# Antibody contacts with an archaeal Smr/MutS family protein

The target is an Smr/MutS family protein from Archaea, possibly a single domain of it.

Target sequence: MTQRPVIDVHGMTREEAVRTIRANLLAFYDMGFPEVHIIHGKGQGILRDTVRDLLRATTFVRKARSGRPNEGGSGVTVAVFS

Starting antibody Fv, numbered sequentially along each chain: VH: EVQLVESGGGLVKPGGSLKLSCTASGFTFSSYDMSWVRQTPEKRLEWVAFISPRGSYTYYPDTVKGRFTISRDNAENTLYLQMSSLKSEDTAIYYCARLPYTPDHYWGLGTTLTVSS VL: DIQMTQSPSSLSASLGGRVTITCKASQDIYSELAWYQHKPGKGPRLLIHYASTLQPGIPSRFSGSGSGRDYSFSISNLEPEDVATYYCLQDLTLGSFGAGTKLELK

A model of the two together, with the target as the first chain:
């Protein structure tokens, strides 16, 4: 059973979140995981939009989707790797 | 102390090939992203290749894509840049660099490639 | 690709003076910006990362600021050793360097 990788950035500033995701995302891809779950919270969507903007700019990310209900729903974005 | 030492530069005719090497010491090489960056005669710095720690992801700008190949040998702490179909525009000082993602960026002293008839 | 527009391309200032260099990114880079000093015959030297964080061993007369697309770098109390070319670098994606600013002393 492979543990699902998670990056938790809830409560961070936009810059802190970008830094944290950048520090970990490539490493998870390089290790061979098919996806990473990014916890940003629901709020007003500012952090969610920042996370999705970053993923859109990341060449080894194929797509970004919202979490399913059992994955955290709209408080989570899932980065699906190429 | 982090050290990056480039080698393999020289004079090459247009259309030729050359392979650069960079030996790393003073850090756990296999844990870091590595890059090649060049400085042109016009003093511009251009990022020309990127490789992830295990080598599973590489990236190139369009100006060199298809002609340059970055690779690494983590057992030998060595980074490589294989260059082919060289053009006069590739004339530059080539730097081995440990960037990005870390607050500590490190660069070598560079090795010079001249592409001339 | 993210384009970095660095200004000015060159400048001349007096010892003890202050200079400011700017970089504008074509999109928000979330403070993923570094400032470098480069002297002939040496590798580039990282001065500032994350837009404003001074590297260990770099004199406090160097500073950086900005966010979003707009970033500034300043040197106060200019000294002779500050003669160099300065570059910004964004590394949010594949790194893009500004075109450089050559600093000379009067």

All structures and binding effects described here are computed rather than measured.

## The heavy and light loops

The first round combines heavy Y57->K and heavy Y101->V. Y57 lies against target L26, Y29 and F60 and hydrogen-bonds to T59, while Y101 rests on target R22. Swapped into the starting design, the pair severely impairs predicted binding, and no reliable pose emerges. Losing broad aromatic surfaces is a plausible cause, though neither substitution is tested alone.

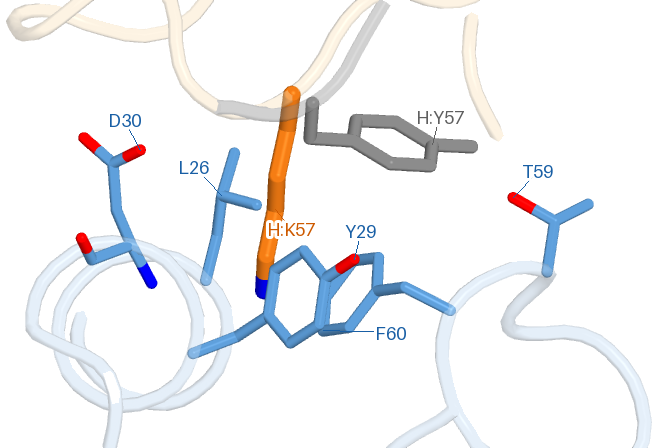
Heavy Y57->K on the parent pose near target L26, Y29, D30, T59 and F60, with the old side chain gray, the new one orange and target residues blue. These views use one predicted model apiece and draw its polar contacts as dashes; the description keeps to bonds found in a majority of the models.

The next round makes light D28->Y and light Y30->M in CDR-L1. D28 forms a salt bridge with target R14, and Y30 covers target R14, V18 and T50. The resulting binder is predicted to grip far less firmly than the parent sequence. Its placement is uncertain, but tyrosine cannot supply the lost charge, and methionine may cover the helical surface less well.

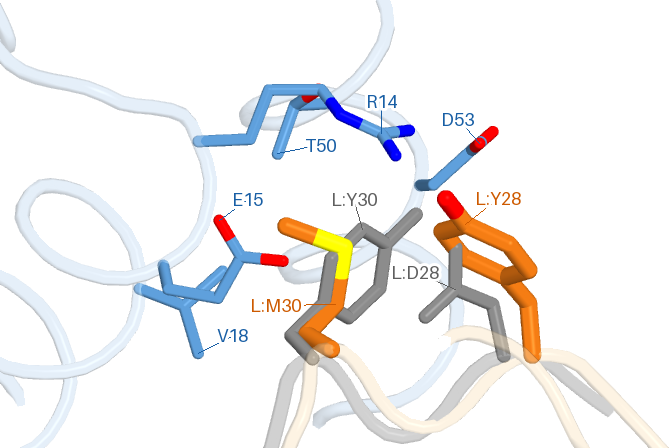
Light D28->Y and Y30->M on the parent pose near target R14, V18 and T50.

Heavy P100->D then accompanies light L92->V. P100 has no consistent target contact, whereas L92 touches target L54 and hydrogen-bonds through its backbone to R22. This sequence is expected to bind much more loosely, with no dependable pose. Valine may fall short of L54, or removing proline may loosen CDR-H3.

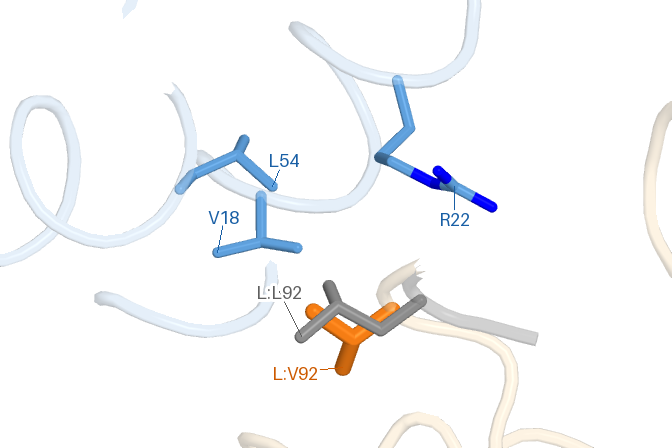
Light L92->V on the parent pose near target V18, R22 and L54.

Heavy R54->N alters a CDR-H2 residue that lies against target D30 and M31, with a backbone hydrogen bond to D30. The substitution sharply weakens predicted binding and leaves the complex poorly defined. Since asparagine could make the same backbone bond, arginine's length and positive charge beside D30 probably matter.

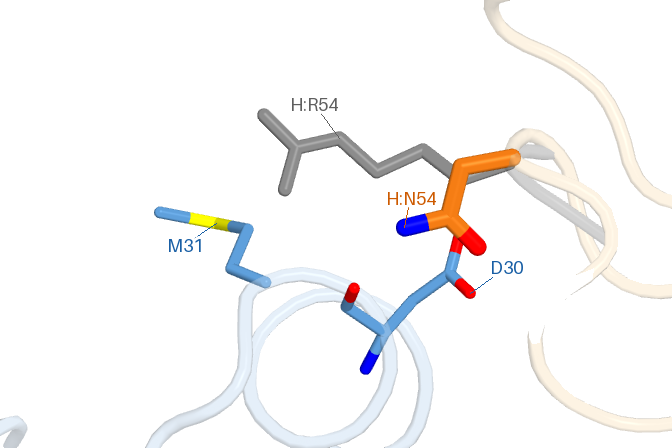
Heavy R54->N on the parent pose near target D30 and M31.

## CDR-L1 and the edge of CDR-H2

Light E32->Q changes a residue resting on target V18. It yields a binder predicted to grip more firmly, and this becomes the parent sequence. Q32 keeps the V18 contact, while light D91 loses its backbone hydrogen bond to target R22. The contacts do not explain the gain, although a neutral amide may suit a site near hydrophobic V18 and acidic E15 better than a carboxylate does.

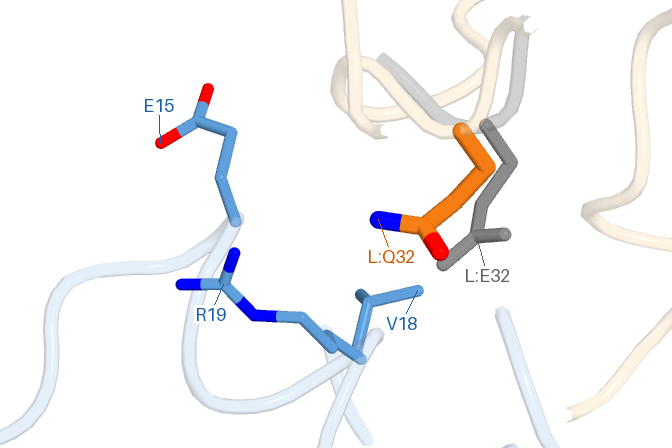
Light E32->Q near target E15, V18 and R19.

Heavy P53->A replaces a proline that only grazes target D30. The variant is expected to bind about as tightly as the parent sequence and is not carried forward. Unlike proline, alanine has a backbone NH, and A53 gains a backbone hydrogen bond to D30. However, heavy D33 now sits close to D30, and repulsion between these acids may cancel the benefit.

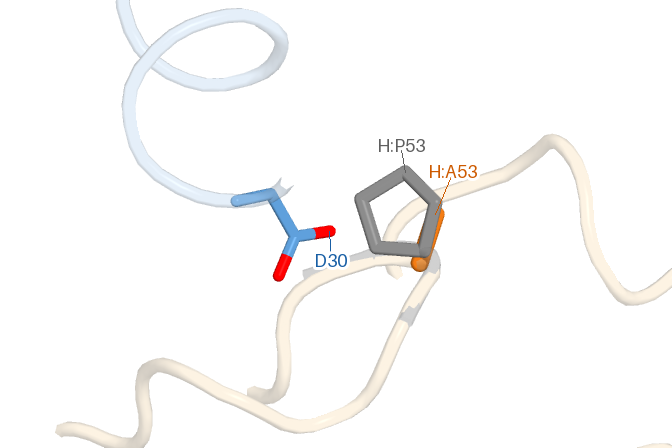
Heavy P53->A near target D30.

The following round pairs light Y30->K, at the ring covering target R14, V18 and T50, with light S31->R, at a serine that brushes target E15. Together they greatly impair predicted binding. No trustworthy pose results, but added positive charge near target R14, along with loss of the ring, could outweigh any attraction to E15.

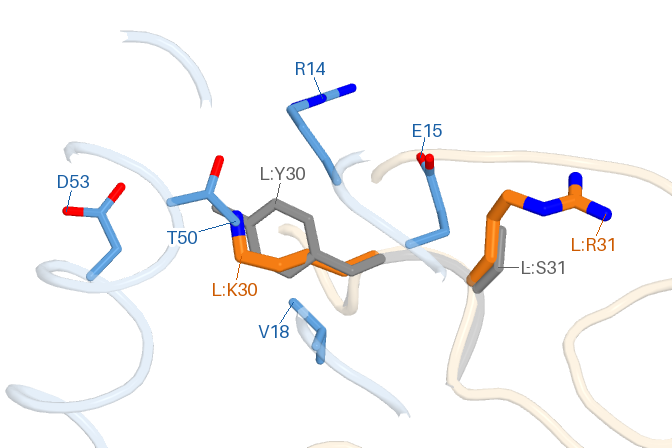
Light Y30->K and S31->R on the parent pose near target R14, E15, V18 and T50.

Light Y30->H is next combined with light Y50->V, whose CDR-L2 tyrosine lies against target R19. The modelled grip is far weaker than that of the parent sequence, and the binder finds no convincing position. Tyrosine rings can lie flat along arginine side chains, and both smaller replacements probably give up some of that surface.

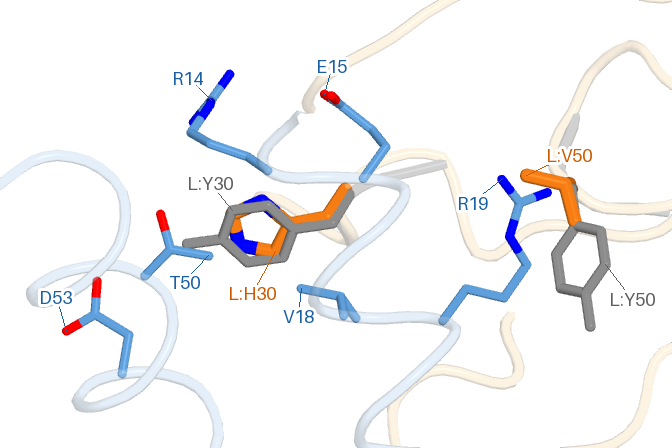
Light Y30->H and Y50->V on the parent pose near target R14, V18, R19 and T50.

## Around target D30 and R22

Heavy F50->W and heavy S56->N enlarge two CDR-H2 residues. In the starting model, F50 touches target L26, and S56 hydrogen-bonds to target D30 through both backbone and hydroxyl. This sequence is predicted to bind much more loosely. Without a reliable pose, crowding at either position remains only a possible explanation.

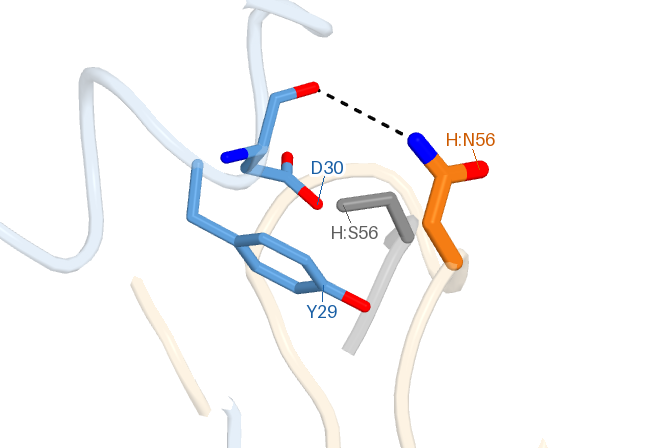
Heavy S56->N near target Y29 and D30.

Another round joins heavy S56->W, at the serine bonded to target D30, with light Y30->T, at the ring over target R14, V18 and T50. Introduced into the parent sequence, they cause a large drop in predicted binding and leave the pose unresolved. Tryptophan may crowd the CDR-H2 turn, while threonine is probably too short to replace the ring.

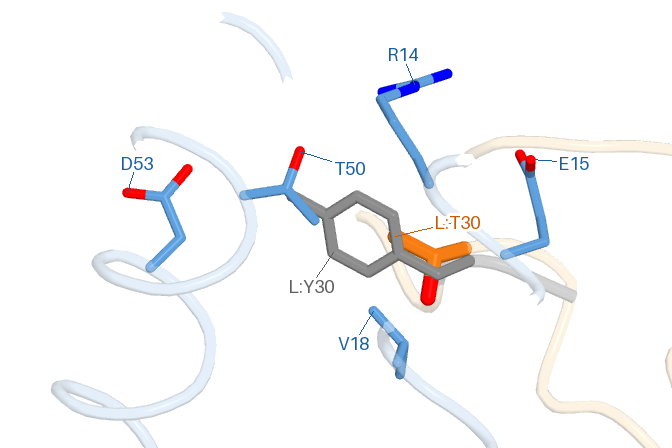
Light Y30->T on the parent pose near target R14, V18 and T50.

Light D91->M changes a CDR-L3 residue that now makes only marginal contact with target R22. The resulting binder is expected to grip far less firmly and has no credible pose. So slight a contact does not explain the loss. The aspartate may support the loop's shape or provide favorable charge near R22.

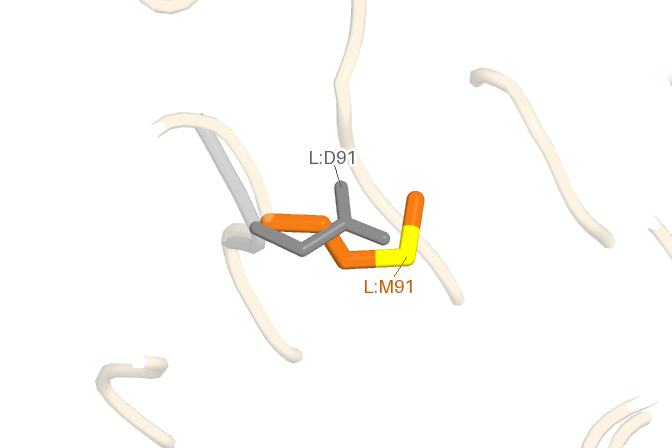
Light D91->M on the parent pose, with no target residue close enough to be drawn.

Heavy S52->Q lengthens a side chain that touches target L26 and D30 and hydrogen-bonds to D30. Predicted binding is much looser, and the model cannot place the binder with confidence. Glutamine can also donate hydrogen bonds, so the site probably requires serine's short reach.

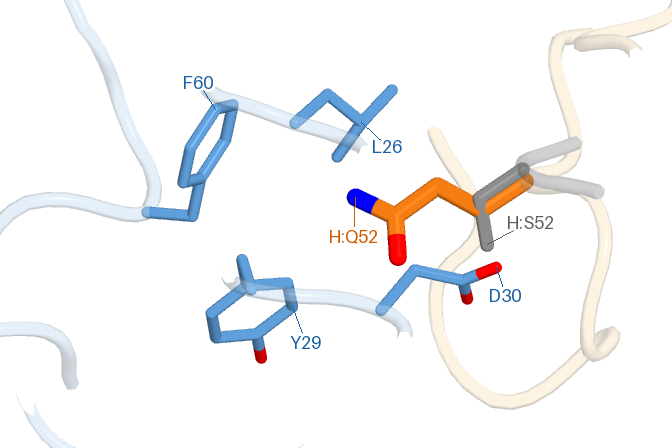
Heavy S52->Q on the parent pose near target L26, Y29, D30 and F60.

Heavy S56->E and heavy Y57->M alter neighbors, the former bonded to target D30 and the latter contacting target L26, Y29, T59 and F60. The pair strongly impairs predicted binding, with no well-defined complex. Glutamate may repel D30, and methionine lacks both the ring and the hydroxyl of tyrosine.

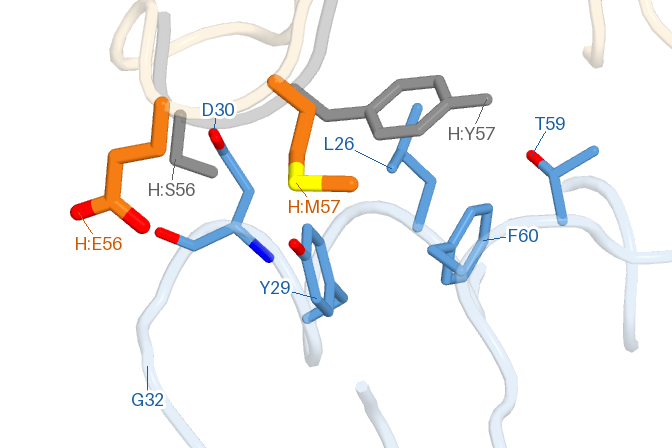
Heavy S56->E and Y57->M on the parent pose near target L26, Y29, D30, T59 and F60.

Heavy S56->G and heavy Y101->F each remove a hydroxyl. S56 bonds to target D30, and Y101 by now touches both target R22 and L26. The predicted grip is about as firm as before, and the parent sequence is retained. G56 keeps only the backbone bond to D30, while F101 stays on R22 but leaves L26. Smallness at position 56 and a ring at 101 appear to matter more than either hydroxyl.

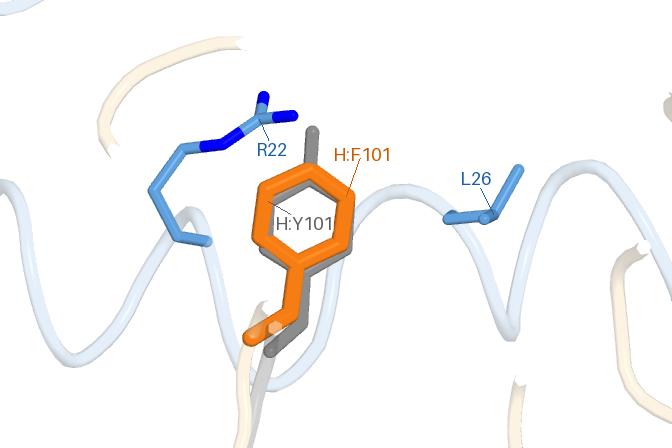
Heavy Y101->F near target R22 and L26.

## The heavy-chain periphery

Heavy S31->K in CDR-H1 and heavy T102->S in CDR-H3 change residues with no persistent target contact. The sequence containing both is predicted to bind more tightly than the parent sequence, and both are kept. Neither new residue makes a steady contact. Instead, heavy D33 and P53 settle against target L26, heavy Y57 shifts from L26 onto T59, and heavy S52 loses its packing against D30 while keeping the hydrogen bond. The gain may reflect indirect adjustment of the loops and cannot be assigned to either substitution.

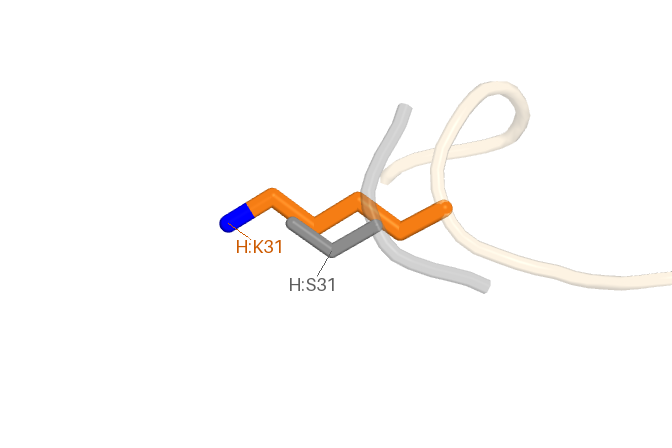
Heavy S31->K, with no target residue close enough to be drawn.

## The assembled interface

The best design carries light E32->Q, heavy S31->K and heavy T102->S. Its predicted binding is far better than that of the starting design, and its modelled interface is moderately confident.

Final sequence: VH: EVQLVESGGGLVKPGGSLKLSCTASGFTFSKYDMSWVRQTPEKRLEWVAFISPRGSYTYYPDTVKGRFTISRDNAENTLYLQMSSLKSEDTAIYYCARLPYSPDHYWGLGTTLTVSS VL: DIQMTQSPSSLSASLGGRVTITCKASQDIYSQLAWYQHKPGKGPRLLIHYASTLQPGIPSRFSGSGSGRDYSFSISNLEPEDVATYYCLQDLTLGSFGAGTKLELK

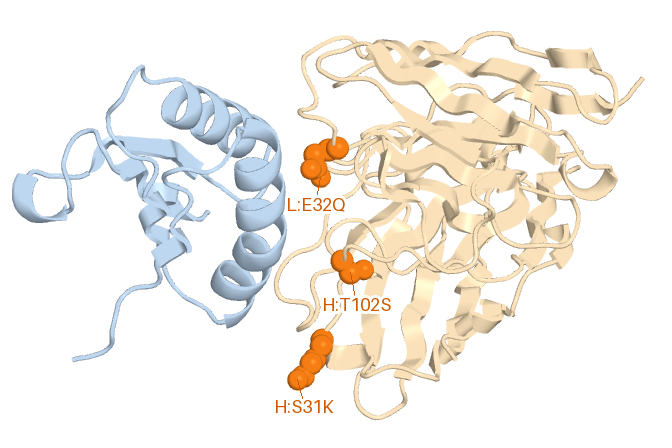
The final complex, with the target pale blue, the binder pale orange and side chains that differ from the start as orange spheres.

Around target L26 and D30, the predictions favor a compact CDR-H2, with a short hydrogen-bond donor at heavy 52, arginine at heavy 54, and serine or glycine at heavy 56. They also favor retaining aromatic rings: heavy Y57 against target Y29, T59 and F60, tyrosine or phenylalanine at heavy 101 against R22, light Y30 over R14, V18 and T50, and light Y50 against R19. The evidence for these rings and for heavy 56 comes from paired substitutions, so their individual importance is uncertain.

At light 32, the predictions prefer neutral glutamine, which in the final model touches target V18 and hydrogen-bonds to R22. They favor keeping light D91, whose backbone again bonds to R22, and, more tentatively, light D28 opposite R14 and light L92 against L54. They argue against bulk or added negative charge beside target D30, added positive charge near R14, and replacing interface tyrosines with smaller or flexible nonaromatic side chains.